Shaping a nanobody against a peptidase S9A N-terminal domain-containing protein

The surface this nanobody covers is a largely helical patch of leucines, alanines and a proline, bordered by a charged strand and a short loop. It belongs to a peptidase S9A N-terminal domain-containing protein from unclassified Acidobacteriota. Every structure and effect described here is computed, and none is confirmed by experiment.

Target sequence: MIFECPNDCSERKLWIEDNPSHKRRLVKEYERSLSISWAPDSRLFFVNDASGSTETLCYIYDAATLKETDLALLIAAGDPESTEFLNVGHSYLNAKRWINSHELFVVLSGHTDEPPLRGFTLRYRVNLNGHVQKLSQHSEEEAQ

Starting nanobody: EVQLVESGGGLVQAGGSLRLSCVASGITDKNNLLAWYRQPPGNERDWVATIWETITNYADSVKGRFTVSRDNAKNTLYLQMNSLEPEDTATYYCWDYRNRIWGQGTLVTVSS

Here is the predicted structure of the unmutated complex.
Amino acid sequence: MIFECPNDCSERKLWIEDNPSHKRRLVKEYERSLSISWAPDSRLFFVNDASGSTETLCYIYDAATLKETDLALLIAAGDPESTEFLNVGHSYLNAKRWINSHELFVVLSGHTDEPPLRGFTLRYRVNLNGHVQKLSQHSEEEAQ
Amino acid sequence: EVQLVESGGGLVQAGGSLRLSCVASGITDKNNLLAWYRQPPGNERDWVATIWETITNYADSVKGRFTVSRDNAKNTLYLQMNSLEPEDTATYYCWDYRNRIWGQGTLVTVSS
């Protein structure tokens, strides 16, 4: 079981409780809000962390070990062109859903910091073995 | 501050092999993504290979001929280049994703 607020919801901590031991392990601390989803086989889960107004980060956790995989690095390793978009000051990386227990549908969106401002949206099918398939890419310039 | 220094370039006959090294100095994150790029004379930099943890990826033009690896104890990135072709002639750069730093480059010339 995974949960954000154990007792009073005043702490911004994400916990996992193991069954049948009921042992609790801290997954992470956060500042704003999280979006969380279990893989179908309940071995992995993703966390989208809206850590600031200018970014959203995404992590994949192994529930047994709490090993953390940074999804931005996985995407950059599999699609090096993504680094241009991951490294702007307004970059929002969101896992949207599990396609299966090893693959994710992921959206990378944002815009550039300097004029002319360019909005972008990249959509990926990501296999956690490192295979990254770009499904679409849209970019548009905005008036300054 | 992190610095990257490439070495191992030189002149080699087509079909030959070279091993490039990129030594990182300063404090580095072992979970960082590292990459090799190359810039052929008069052209833009092209991606060659990427390594992060155990994940490696290669440009189609070098798959099966080039191998990227890293030695975290030595803070060193390697590129083993086999079956070199004249079109592999370029200045080769290493790239540190987290620090957004390029090395100075090492020239590889492949003669026919």

Residues are numbered sequentially along each chain, without an antibody numbering scheme. The binder reaches the target with all three of its binding loops (CDR1, CDR2 and CDR3) and with framework residue Trp47. Each variant is made from the working design, meaning the best one so far.

Q: Binder Thr50, in CDR2, rests against target Ala77. What is the predicted effect of T50Y on binding?

A: Strongly negative, and Thr50 stays. The variant cannot be placed on the target with confidence. A tyrosine ring is probably too bulky for a position so close to the helix.

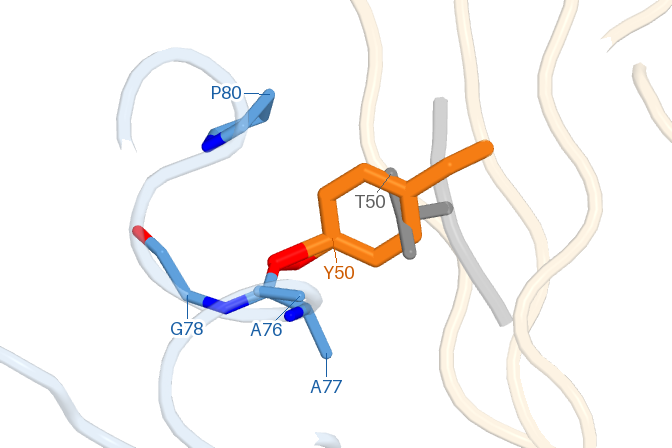
T50Y beside target Ala76, Ala77, Gly78 and Pro80, with the old side chain gray, the new one orange and target residues blue. Throughout, dashed lines are the polar contacts of just the one model drawn; a bond that most other predictions lack is treated as absent in the text.

Q: Binder Trp52, also in CDR2, lies across target Thr69, Leu73, Leu74 and Ala77. Does W52K undermine what the working design already does well?

A: Yes, the prediction is far worse, and the swap is dropped. No reliable binding arrangement emerges. Lysine likely fails to cover the leucines as a broad ring does, and it brings a charge onto a nonpolar surface.

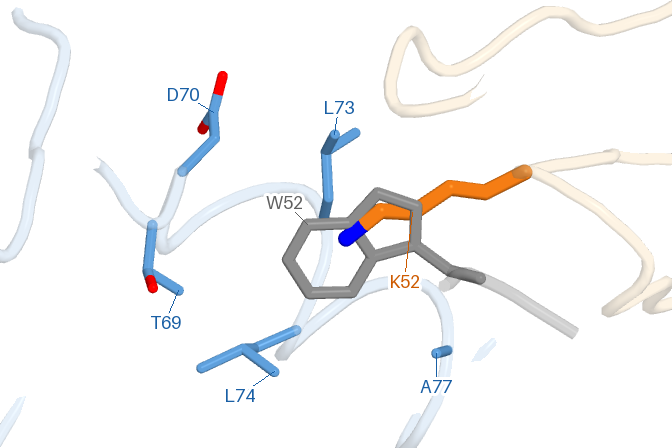
W52K with target Thr69, Leu73, Leu74 and Ala77.

Q: Binder Arg100, in CDR3, leans on target Asn87 and hydrogen bonds to it. Is the target predicted to be bound less tightly after R100L?

A: No, more tightly, and R100L joins the working design. Leu100 only grazes Asn87, but binder Asn57 gains a hydrogen bond to the backbone of target Gly78, and binder Trp95 meets target Thr83. The benefit may therefore come from better seating elsewhere.

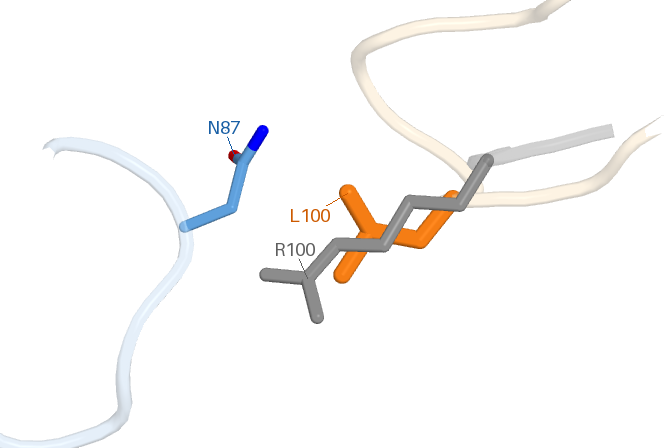
R100L next to target Asn87.

Q: Binder Tyr97, in CDR3, sits against target Leu73 and Thr83. What effect is Y97E expected to have on binding?

A: A large negative one, so Tyr97 stays. Glutamate still touches both residues and adds hydrogen bonds to target Thr83 and Asn87, but the binder shifts position. The new bonds apparently cannot make up for trading a ring for a charge beside Leu73.

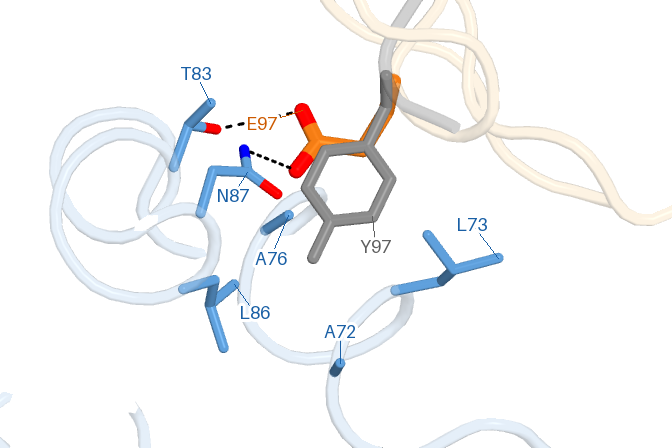
Y97E among target Leu73, Ala76, Thr83 and Asn87.

Q: In the working design, binder Trp52 covers target Leu73, Leu74 and Ala77. Does W52Y weaken the modelled interface?

A: No, it roughly keeps pace, and the working design is unchanged. Tyrosine covers the same residues, while binder Leu33 picks up target Leu73 and binder Tyr97 picks up target Ala76. A smaller aromatic ring seems able to do the same job.

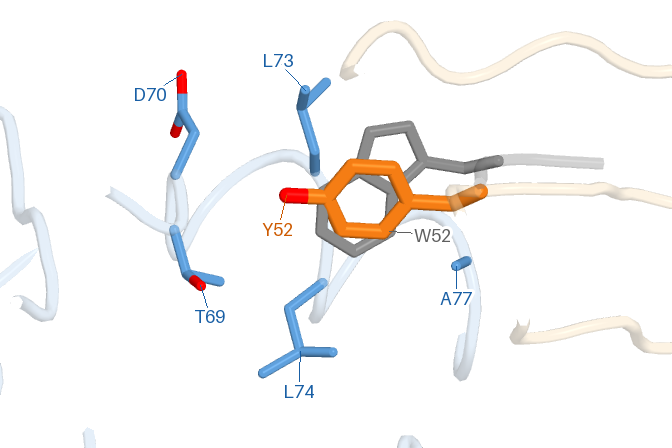
W52Y against target Leu73, Leu74 and Ala77.

Q: Binder Glu53, Thr54 and Thr56, all in CDR2, have no lasting contact with the target at this stage. Will the target be held less tightly after E53D, T54G and T56I?

A: Yes, less tightly by prediction, and none is kept. The new residues make no steady contact either, and binder Asn57 loses its hydrogen bond to target Gly78. The loop's shape or flexibility may have changed, though no single swap can be blamed.

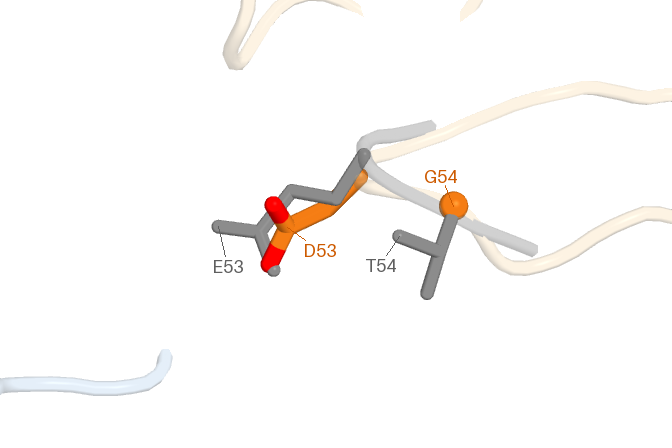
E53D and T54G, with no target residue near enough to be drawn.

Q: Binder Asn32, in CDR1, has no steady partner, Trp52 covers target Leu73, Leu74 and Ala77, and binder Leu100 brushes target Asn87. What is the combined effect of N32T, W52G and L100R?

A: Predicted binding falls sharply, and the variant is set aside with no dependable complex to inspect. Losing the ring at position 52 is a plausible cause, and L100R reverses an earlier gain, but their shares cannot be separated.

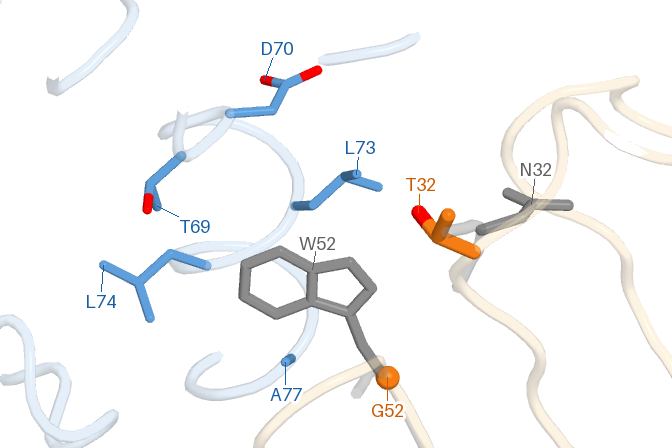
W52G and N32T laid onto the earlier design's pose, near target Leu73, Leu74 and Ala77.

Q: Binder Tyr97 presses on target Leu73 and Thr83. Does Y97D undercut the working design?

A: Yes, severely in the prediction, and Tyr97 remains. The binder's placement becomes uncertain. Together with the glutamate result, this suggests that an acid is a poor substitute for a ring on this partly nonpolar surface.

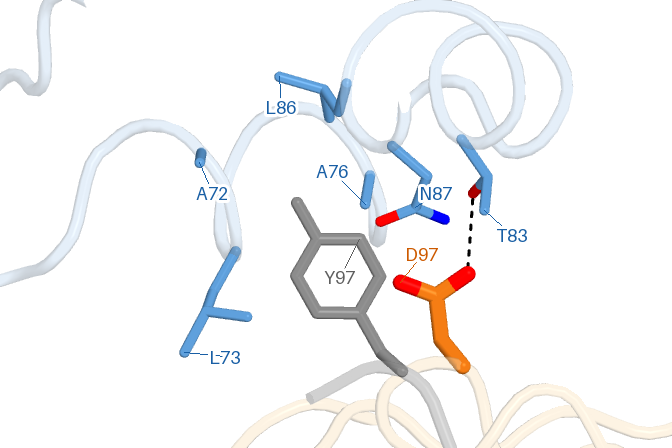
Y97D with target Leu73, Ala76, Thr83 and Asn87.

Q: W52A trims the binder side chain that covers target Leu73, Leu74 and Ala77 to a methyl group. Is looser binding expected?

A: Yes, much looser, and the swap is discarded. The model finds no convincing fit. Alanine is nonpolar but presumably too short to reach across the leucines.

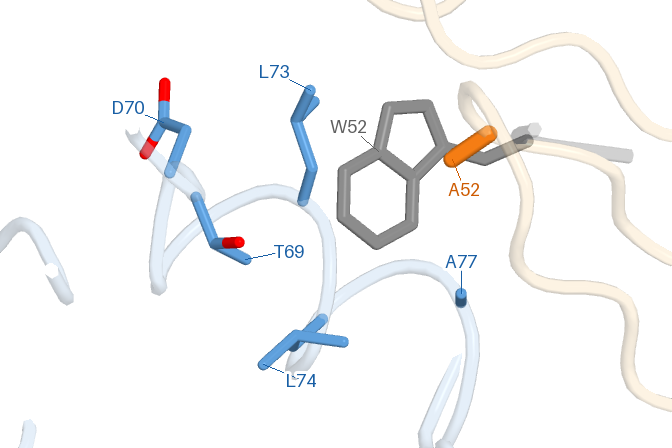
W52A facing target Leu73, Leu74 and Ala77.

Q: Binder Asn57, in CDR2, hydrogen bonds to the backbone of target Ala77 and Gly78. What does N57Q do to predicted binding?

A: It lowers it greatly, so Asn57 stays. No trustworthy pose is found. Glutamine offers the same amide on a chain one carbon longer, which probably overshoots backbone groups that have little freedom to move.

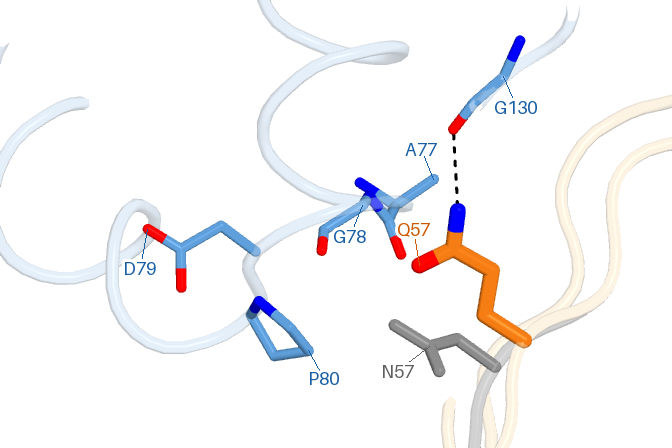
N57Q beside target Ala77, Gly78, Asp79 and Pro80.

Q: Binder Asn31, in CDR1, just reaches target Leu73, binder Thr50 rests on target Ala77, and binder Trp52 covers target Leu73, Leu74 and Ala77. Do N31D, T50P and W52Y together undermine this interface?

A: No, they are predicted to build on it, and all three are carried forward. Pro50 touches target Pro80 as well as Ala77. Tyr52 stays on the leucines and hydrogen bonds to the backbone of target Asp70. Binder Leu33, Ile55 and Tyr97 gain contacts with target Leu73, Leu74 and Ala76, respectively. Closer packing may outweigh the repulsion expected between binder Asp31 and nearby target Glu68. W52Y alone is about neutral, so the credit goes to the set.

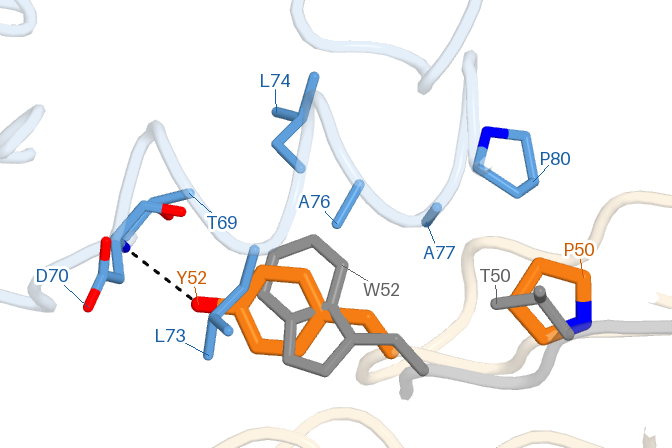
W52Y and T50P with target Asp70, Leu73, Leu74, Ala77 and Pro80.

Q: Binder Leu33, in CDR1, touches target Leu73, Ala76 and Ala77. Binder Tyr52 engages target Asp70, Leu73 and Leu74, and binder Ile55 meets target Leu74, Asn129 and Gly130. Will the grip loosen after L33F, Y52E and I55R?

A: Yes, the predicted grip is far weaker, and none is kept. With no credible pose to read, the cause is uncertain: new charges by the leucines may be costly, and phenylalanine may crowd the helix.

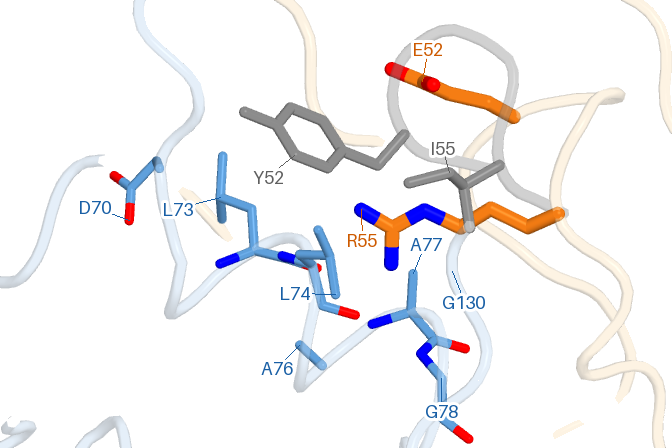
I55R and Y52E overlaid on the earlier design's pose, with target Asp70, Leu73, Leu74 and Gly130.

Q: Binder Tyr52 bonds to the backbone of target Asp70 and lies on Leu73 and Leu74. What is the computed effect of Y52N?

A: Strongly negative, and tyrosine stays. The variant has no well-defined position on the target. Asparagine can hydrogen bond, but likely lacks the reach and nonpolar face of the ring.

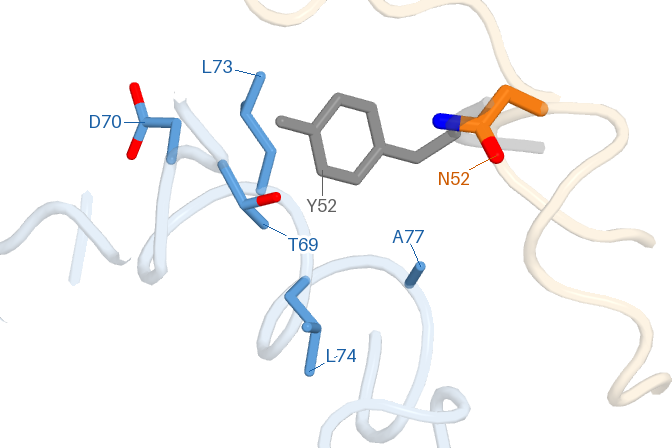
Y52N laid onto the earlier design's pose, beside target Asp70, Leu73 and Leu74.

Q: Binder Asn32 skims target Leu73, binder Tyr52 holds target Asp70 and the leucines, and binder Ile55 spans target Leu74, Asn129 and Gly130. Do N32T, Y52G and I55T erode what the working design does well?

A: Yes, modelled binding is far worse, and the swaps are dropped. No clear complex is predicted. Shrinking positions 52 and 55 probably uncovers target Leu74, although this variant isolates none of its swaps.

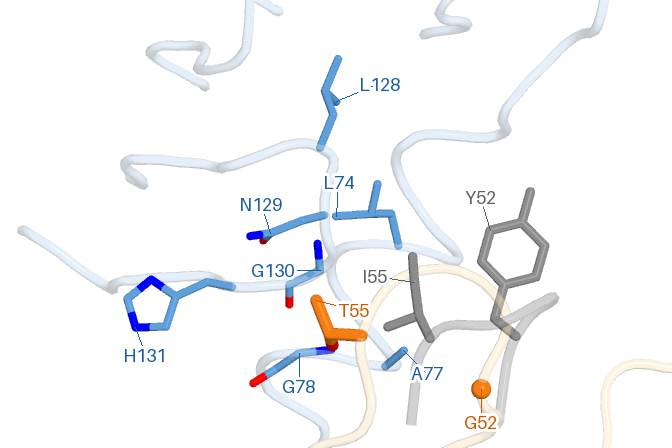
I55T and Y52G placed on the earlier design's pose, near target Leu74, Ala77, Asn129 and Gly130.

Q: In the current working design, binder Glu53 forms a salt bridge with target Lys67. Is the target expected to be bound less tightly after E53Q?

A: No, more tightly, and E53Q is carried forward. Gln53 gives up the salt bridge, hydrogen bonds to the backbone of target Glu68, and both bonds to and rests on target Thr69. A neutral amide may settle more easily against a strand that carries the acids Glu68 and Asp70.

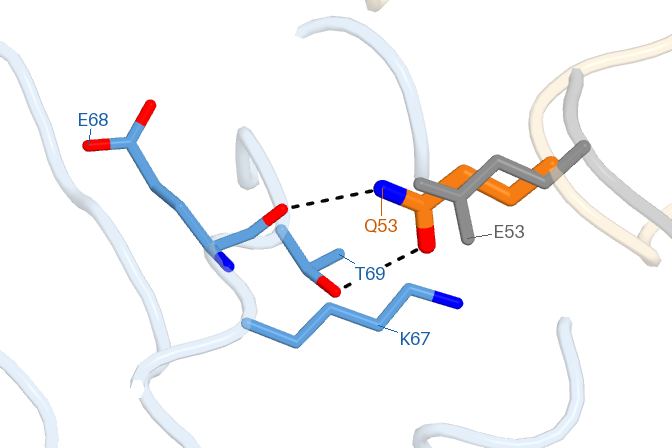
E53Q alongside target Lys67, Glu68 and Thr69.

Q: Binder Arg98, in CDR3, makes a salt bridge with target Asp70 and lies against Leu73. How does R98Y affect predicted binding?

A: Negatively, so Arg98 stays. Tyr98 finds no steady partner. Binder Ile55 trades target Asn129 for Ala77, and binder Asp31 is no longer close to target Glu68. Any relief from that repulsion seems too small to repay the lost salt bridge and packing.

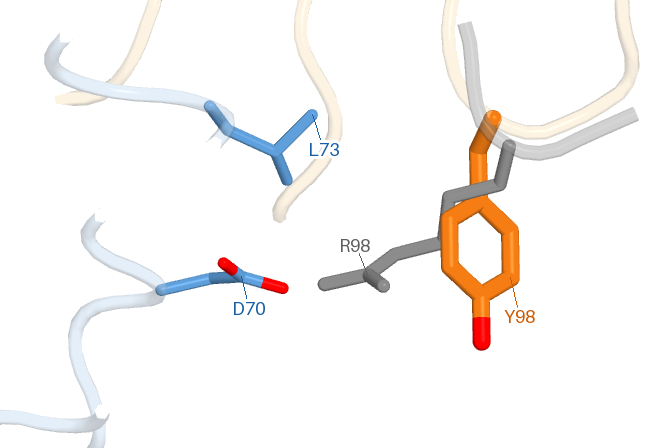
R98Y with target Asp70 and Leu73.

Q: Y52G, now on its own, removes the binder side chain that bonds to target Asp70 and covers Leu73 and Leu74. Does it undermine the working design?

A: Yes, by a wide predicted margin, and it is not kept. The binder cannot be reliably placed. Loss of this ring could thus be enough to explain the earlier variants with glycine here.

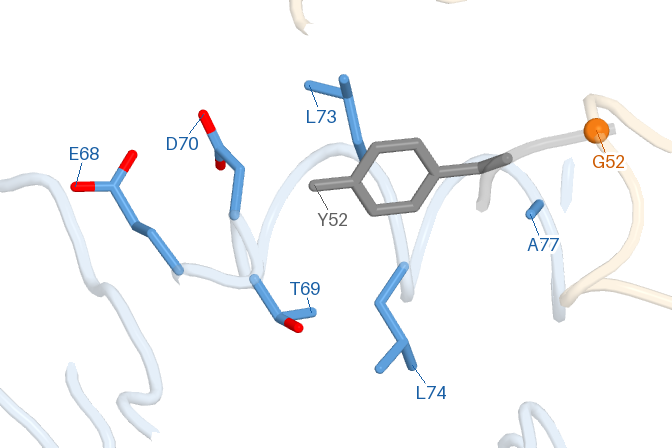
Y52G overlaid on the earlier design's pose, with target Asp70, Leu73 and Leu74.

Q: Y52Q puts a flexible amide where binder Tyr52 meets the target's Asp70 backbone, Leu73 and Leu74. Will binding be less tight?

A: Yes, it is predicted to be far less tight, and Tyr52 remains. The modelled placement is again unreliable. Glutamine reaches further than asparagine, yet apparently cannot replace a flat aromatic surface either.

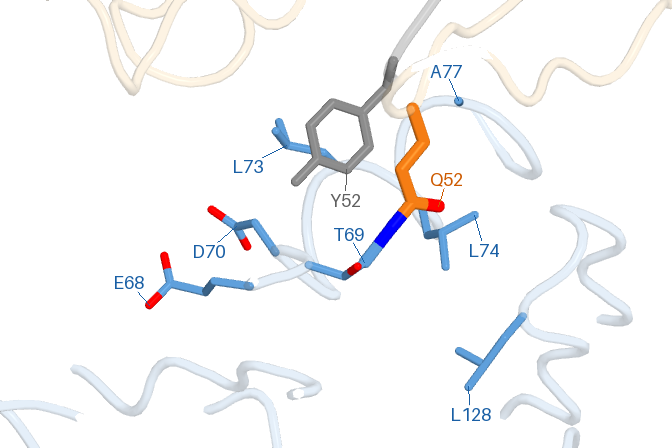
Y52Q near target Thr69, Asp70, Leu73 and Leu74.

The best design overall carries N31D, T50P, W52Y, E53Q and R100L. It is predicted to bind far better than the starting nanobody, and its interface is modelled with confidence.

Final nanobody: EVQLVESGGGLVQAGGSLRLSCVASGITDKDNLLAWYRQPPGNERDWVAPIYQTITNYADSVKGRFTVSRDNAKNTLYLQMNSLEPEDTATYYCWDYRNLIWGQGTLVTVSS

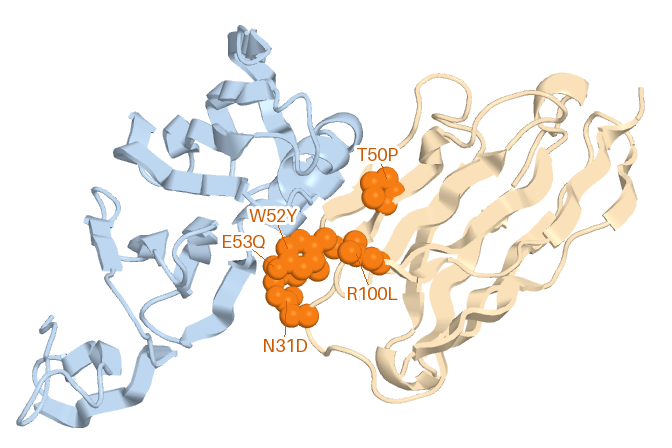
The whole final complex, with the target pale blue, the binder pale orange and the side chains that differ from the start as orange spheres.

The predictions favor a binder that covers the target's Leu73, Leu74, Ala76, Ala77 and Pro80 with nonpolar side chains. Binder position 52 needs an aromatic ring, with tryptophan and tyrosine both serving, and position 97 does far better with tyrosine than with an acid. Binder Leu33, Trp47, Ile55 and Trp95 complete the packing, though none is tested alone, and position 50 suits a compact residue such as threonine or proline.

Around that core, the predictions favor well-placed polar groups: binder Asn57 for the backbone of target Ala77 and Gly78, a neutral Gln53 for target Glu68 and Thr69, and binder Arg98 for target Asp70. At binder position 100 they prefer leucine to arginine. They disfavor small or nonaromatic polar residues at 52, acids at 97, tyrosine at 50 or 98, and a longer amide at 57.